# Fitting a minibinder to a branched-chain amino acid ABC transporter

The most distinctive residue of this site is a glycine near the end of a target helix, where the absence of a side chain leaves the backbone open to a partner. The target is a branched-chain amino acid ABC transporter protein from an unclassified Mesorhizobium, possibly just one domain of it. All structures and binding effects here are model predictions, not experimental findings.

Target sequence: MTNDTTPAVTEFGAGALDSADEARMTVSIGGKLTTWVWTFAGPGHPKSIEQGNRISREKLHDSRMKEQARVNGKKWVEPEESVDEARARNVRMIAERVLGWTPVRIDGEDLAFSTENVTKLLLDPRKIDIYLQALEFLGGERSFTKSSATG

Starting 72-residue minibinder: MSEEEREEELRIMDEFRELARREFNPAIEEARNLVRNGGDPSPEFLKRFSKAVGNYFYPDTEARKAIRRFAR

Folding the sequences together gives this model.
Amino acid sequence: MTNDTTPAVTEFGAGALDSADEARMTVSIGGKLTTWVWTFAGPGHPKSIEQGNRISREKLHDSRMKEQARVNGKKWVEPEESVDEARARNVRMIAERVLGWTPVRIDGEDLAFSTENVTKLLLDPRKIDIYLQALEFLGGERSFTKSSATG
Amino acid sequence: MSEEEREEELRIMDEFRELARREFNPAIEEARNLVRNGGDPSPEFLKRFSKAVGNYFYPDTEARKAIRRFAR
Repeated sequence: MTNDTTPAVTEFGAGALDSADEARMTVSIGGKLTTWVWTFAGPGHPKSIEQGNRISREKLHDSRMKEQARVNGKKWVEPEESVDEARARNVRMIAERVLGWTPVRIDGEDLAFSTENVTKLLLDPRKIDIYLQALEFLGGERSFTKSSATG
Repeated sequence: MSEEEREEELRIMDEFRELARREFNPAIEEARNLVRNGGDPSPEFLKRFSKAVGNYFYPDTEARKAIRRFAR
């Protein structure tokens, strides 16, 4: 039996603890869940908003260039994007939304979280399975619901 | 915005998500089958796959225009 003199409990308003803008993906290897957990920024997170703003700006620029060619009577030539460039663009999209991951060792070495390490990992074609897990997680409607964000 | 306009916008977004999910989810399943079978992705597959991923997360302006036209 403990006495009732414990220190005052820290209290926050619900909005201050609102991690609904984050969600966690537990990595699966060989069909089994691991202790490696990635935290993703949800749609309302500043990183997701900045990403969306950048992409919208790029799409607007492309639309202006296409319309300018049409108005000037010029043939619009779609910019060529290699398979590697498209993959890198998608990997960048994912990596920008990763906020962190739990401790992990790969080949006997600790792999610290960093955007650079996430990018290198996802670009490695031998590790396509974790790339697909990240894509499926980000694409799932339920991944960023309040019931899943704290899990 | 009126309540009717808000409800209509929600319907448009739900239809778009469903259409995108129908394209995105099959692309993911195709990729997982490739990984499971140990095959190397072809350049053509990677191009289709990368486009499906991009269209789902960041649909182009033309797709959004089409959705708005259906909502009228």

That glycine, target G139, was covered by binder F24, Y56 and F57, with Y56 hydrogen bonding to its backbone. Binder helices 1 and 2 lay against the target's hydrophobic I128, L132 and L135, while binder R21 and R32 paired with nearby acids. Each mutant was made from the working design, the best one so far, and compared with it.

## 1. R21->S, R32->E and S50->R

Predicted affinity for this mutant went down, and the starting design stayed. Binder R21 had formed a salt bridge with target E141, R32 had paired with D129 and E136, and S50 had rested on A86. No reliable pose emerged. Removing positive charge opposite acids plausibly hurt, as might placing arginine near target R87 and R89.

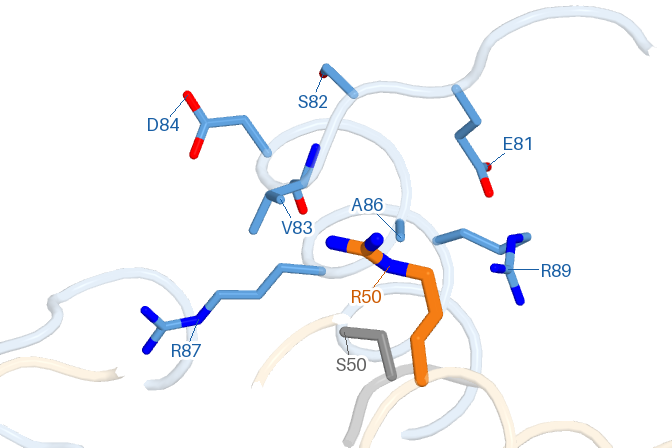
S50->R is laid onto the earlier pose near target V83, A86 and R87, with the old side chain gray, the new one orange and target residues blue. Throughout, dashed lines are the polar contacts of just the one model drawn; a bond that most other predictions lack is treated as absent in the text.

## 2. P43->E and T61->R

This mutant showed about the same predicted binding and was not kept. Binder position 43 grazed target V83 before and after, while the new loop arginine only brushed target K59 and S63. The pose shifted, and binder V35 left target I128. Neither new charge found a firm partner.

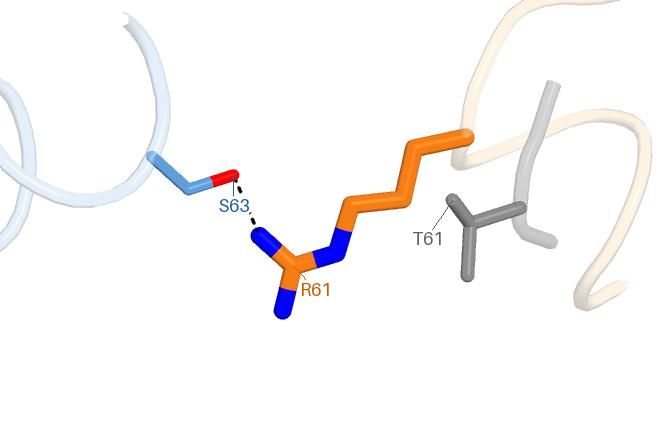
T61->R is shown beside target S63.

## 3. R17->N, I28->Y and F57->Y

With these edits, the target was expected to find the binder an essentially unchanged partner, so they were dropped. Binder Y28 traded target L135 for L132 and hydrogen bonded to E136. Y57 kept L135 but left L138 and G139, and N17 lost the arginine's faint touch on E141. Gains and losses in the shifted pose may have cancelled.

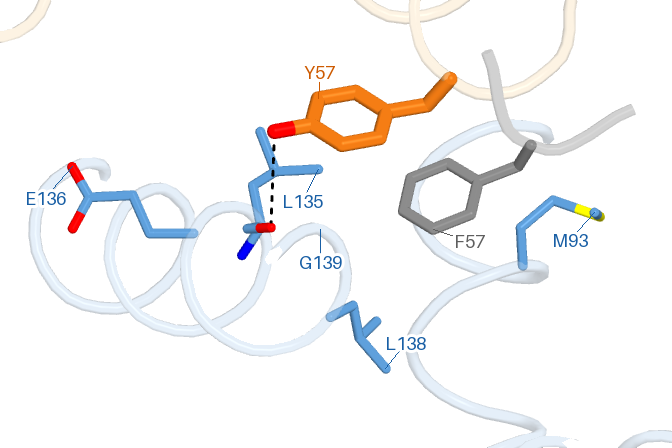
F57->Y is shown with target M93, L135, L138 and G139.

## 4. F24->Q and R32->M

Predicted affinity for this pair fell, and the starting design remained. Binder F24 had covered target G139, and R32 had paired with D129 and E136. The mutant could not be placed confidently. Glutamine lacks a flat ring and methionine cannot form salt bridges, so either edit could be responsible.

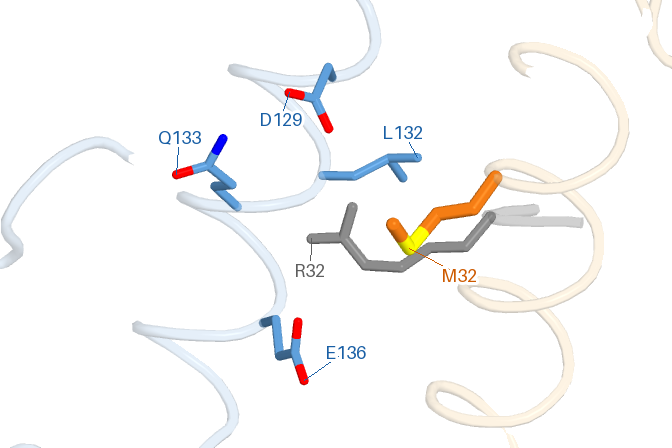
R32->M is shown with target D129, L132 and E136.

## 5. R64->D

The R64->D mutant showed improved predicted binding and became the working design. Binder R64, in helix 3, had made no steady contact, whereas the aspartate packed on target K59. The pose shifted, moving binder Y58 from target Q51 to R89. An acid probably suited the lysine's surroundings better, although no salt bridge was seen.

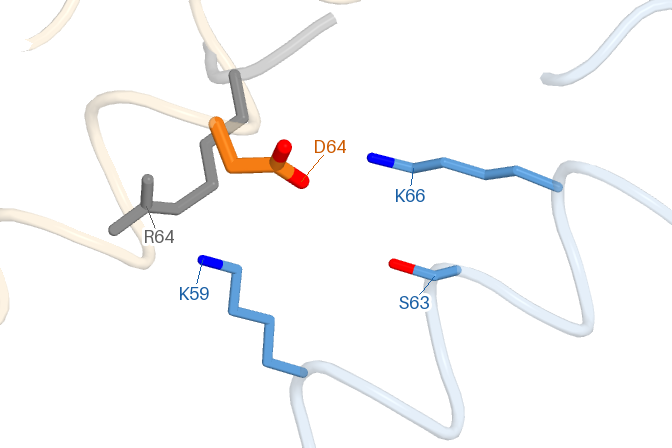
R64->D is shown near target K59, S63 and K66, with the old binder laid onto the new pose.

## 6. A31->N

With A31->N engineered in, the target was predicted to find the binder a far looser partner, and alanine stayed. In helix 1, it had packed on target L132, and the mutant had no dependable pose. A larger, polar amide probably fitted badly against the leucine, where it would have trouble satisfying its hydrogen bonds.

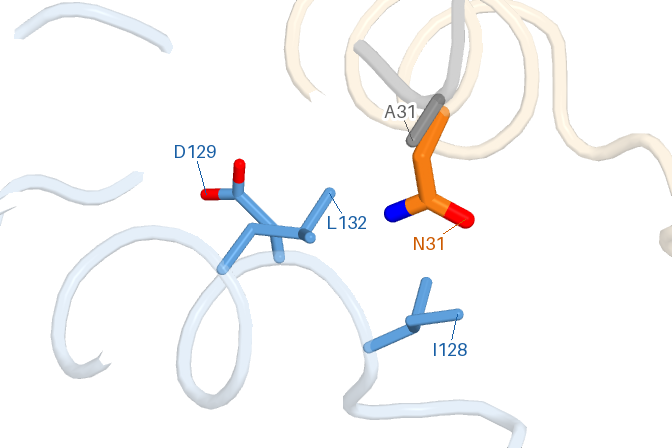
A31->N is shown with target I128, D129 and L132.

## 7. N25->F and S50->N

Predicted affinity for this mutant went up, and both edits were carried forward. Binder N25 had lacked a steady contact, but phenylalanine packed on target E136 and G139. In helix 2, N50 kept the packing on A86 and hydrogen bonded to the V83 backbone, although the backbone bond to N90 disappeared. Either edit could have outweighed the losses, which included binder R32's salt bridge with target D129.

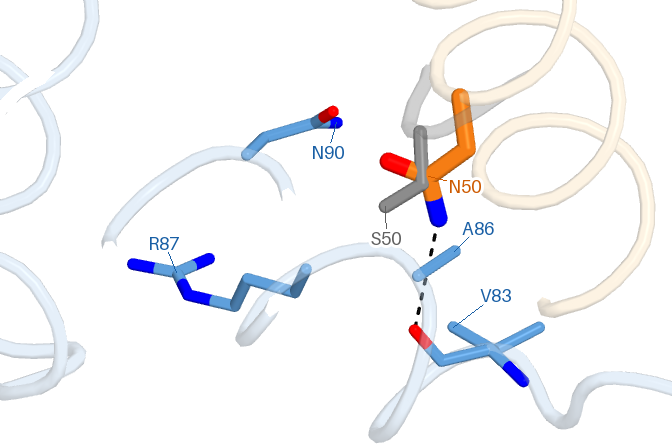
S50->N is shown with target V83, A86, R87 and N90.

## 8. Y56->H and F57->L

This mutant showed stronger modelled binding and became the working design. Binder H56 preserved tyrosine's packing and backbone hydrogen bond at target G139. L57 kept M93 but exchanged L138 and G139 for N90. As the pose shifted, binder N50 gained a backbone hydrogen bond to target N90. Smaller side chains may have let helix 2 settle more comfortably.

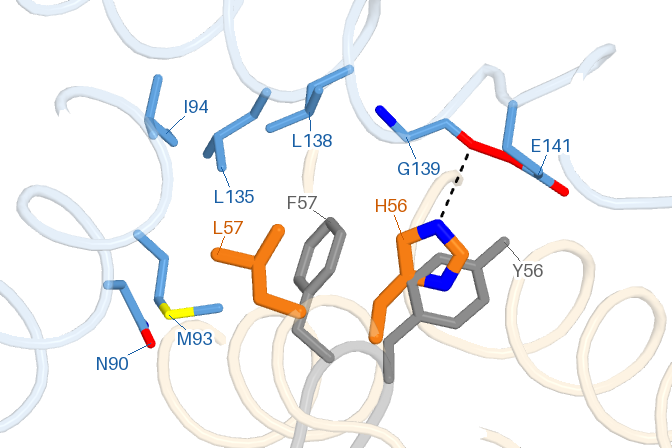
Y56->H and F57->L are shown with target N90, M93, L138 and G139.

## 9. E29->A, P43->Q and Y58->I

Given these edits, the target was expected to find the binder a tighter partner, and all were kept. Binder position 29 still made no steady contact, and Q43 only skimmed target V83. In the loop, I58 gave up tyrosine's contacts with R89 and M93 and packed on I55 and K59.

The pose shifted, bringing binder E9 and I12 onto target L60 and pairing E9 with target R64. This added grip by helix 1 may explain the gain, though no single edit can be credited.

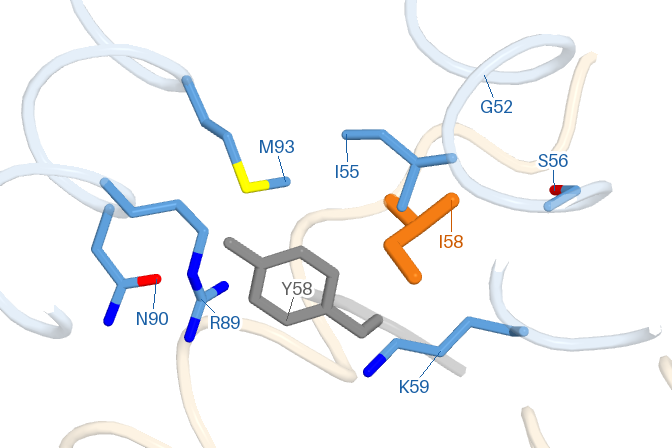
Y58->I is shown with target I55, K59, R89 and M93.

## 10. E9->L and M13->K

Predicted affinity for this pair dropped sharply, and neither edit was kept. Binder L9 lost the packing on target L60 and the salt bridge with target R64, merely grazing S56. M13 had packed on S56 and L60, but lysine found no steady partner. This patch seemed to need an acid beside a nonpolar side chain.

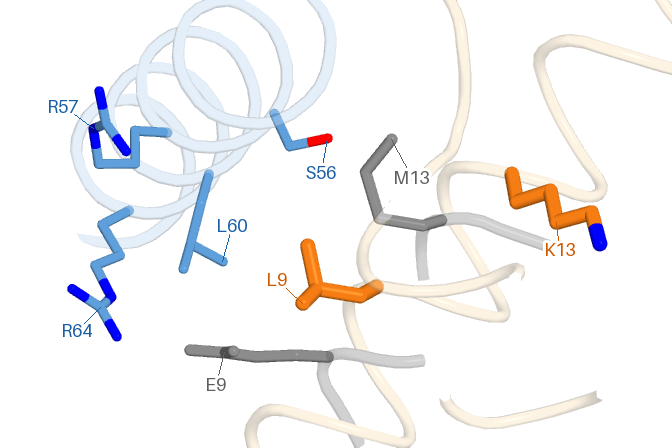
E9->L and M13->K are shown with target S56, L60 and R64.

## 11. L46->K and G54->V

This mutant showed greatly reduced predicted binding and was set aside. Binder K46 still packed on target V83, while V54 brushed R89 and N90 much as glycine had. The pose shifted, however, and binder E9 and I12 left target L60 and R64. Extra bulk at position 54 may have displaced the binder, but the local contacts did not settle the cause.

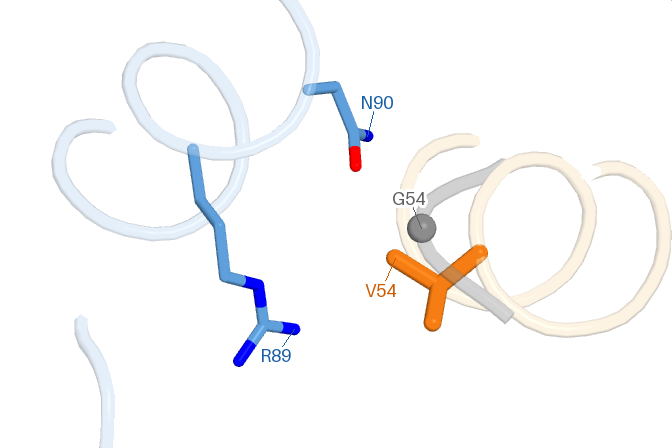
G54->V is shown with target R89 and N90.

## 12. M13->K and V35->I

With this pair, the target was predicted to find the binder a much looser partner, so the working design stood. Binder I35 packed on target I128 as valine had. K13 again failed to replace methionine's packing, and E9 and I12 lost their hold too. M13->K was the likelier cause, since it also appeared in mutant 10, but it was never tested alone.

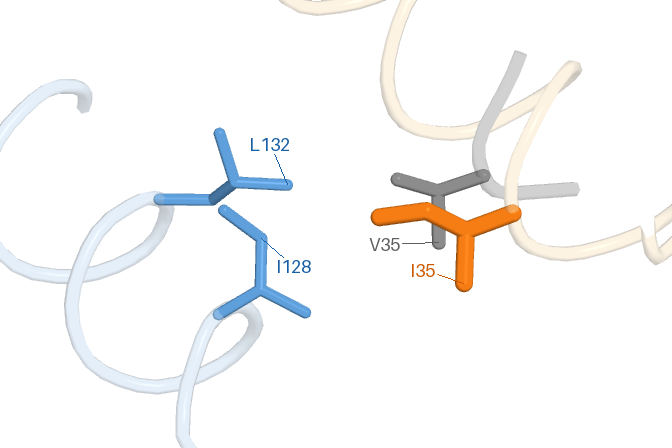
V35->I is shown with target I128 and L132.

## 13. K65->N

Predicted affinity for the K65->N mutant stayed about the same, and lysine was retained. Neither side chain at this helix 3 position made steady contact with the target, which probably explains the indifference.

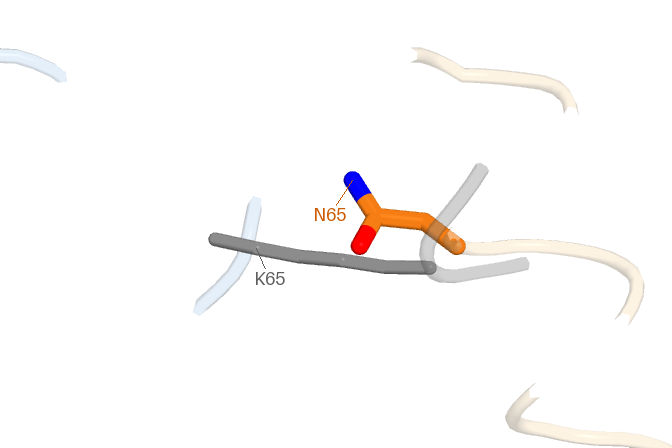
K65->N is shown, with no target residue close enough to draw.

## 14. T61->I

The T61->I mutant showed reduced predicted binding and was dropped. In the binder loop, threonine had packed on target I49, but isoleucine only grazed Q51 and G52. The pose shifted, and binder E9 and I12 lost their contacts around target L60. The smaller, more polar threonine apparently suited this pose better.

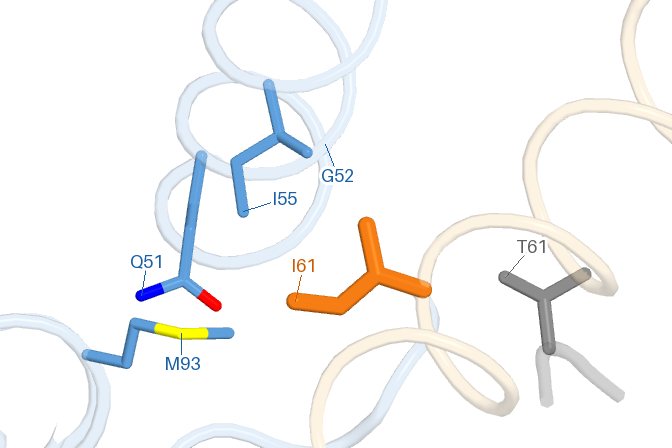
T61->I is shown with target Q51, G52 and I55, with the old binder laid onto the new pose.

## 15. R21->K and N55->H

With these edits, the target was expected to find the binder a far looser partner, and both were discarded. Binder K21 barely reached target E141, losing arginine's salt bridge despite having the same charge. H55 lost asparagine's hydrogen bond to target K59, and helix 1 loosened around target L60. Reach and geometry seemed to matter, though the edits could not be separated.

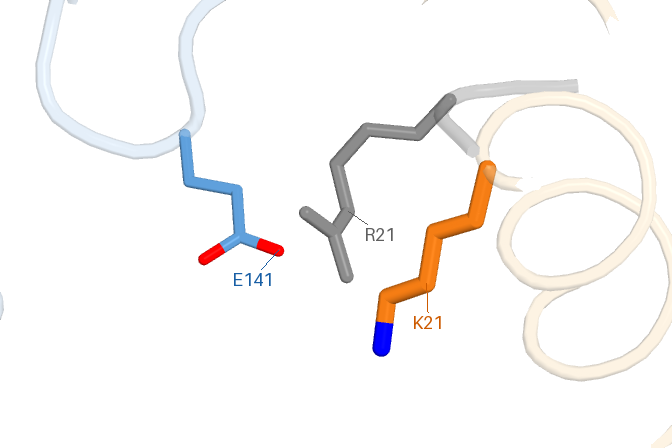
R21->K is shown beside target E141, with the old binder laid onto the new pose.

## 16. H56->F, T61->I and K65->N

Predicted affinity for this mutant went down, leaving the working design in place. Binder F56 packed on target L138 and G139 but could not donate histidine's hydrogen bond. I61 left target I49, N65 made no steady contact, and E9 and I12 again came away as the pose shifted. Because T61->I had lowered predicted affinity alone, the effect of H56->F remained uncertain.

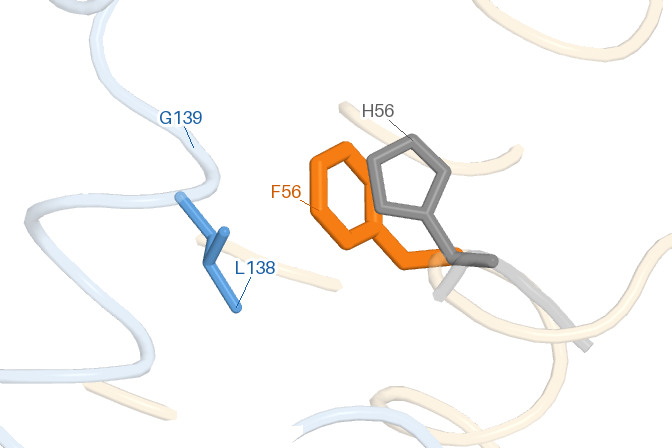
H56->F is shown with target L138 and G139.

## What this target wants from a binder

Mutant 9 was the best design overall, with a confidently modelled interface and far better predicted binding than the start. It carried N25->F, E29->A, P43->Q, S50->N, Y56->H, F57->L, Y58->I and R64->D.

Final sequence: MSEEEREEELRIMDEFRELARREFFPAIAEARNLVRNGGDPSQEFLKRFNKAVGNHLIPDTEADKAIRRFAR

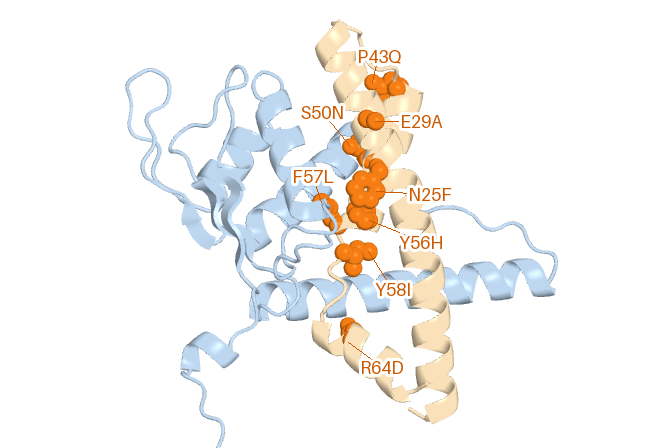
The final complex is shown with the target pale blue, the binder pale orange and side chains that differ from the start as orange spheres.

The predictions favored a nonpolar binder face of I28, A31, V35, F49 and V53 against target I128, L132 and L135, with position 31 kept small. Binder R21 and R32 supplied arginines for target E141, D129 and E136. At target G139, the favored design used the ring of binder F24 and a hydrogen-bond donor at position 56.

Elsewhere, the predictions favored binder E9 opposite target R64, nonpolar I12 and M13 on L60, and aliphatic L57 and I58 on I94 and I55, respectively. Binder N50 and N55 offered amides to the target's V83 backbone and K59. Single edits supported aspartate over arginine at binder position 64 and threonine over isoleucine at 61.

The clearest thing to avoid was a larger polar residue at binder position 31. Combined edits also argued, less directly, against lysine at 13, replacing either R21 or R32, and anything that pulled helix 1 away from target L60.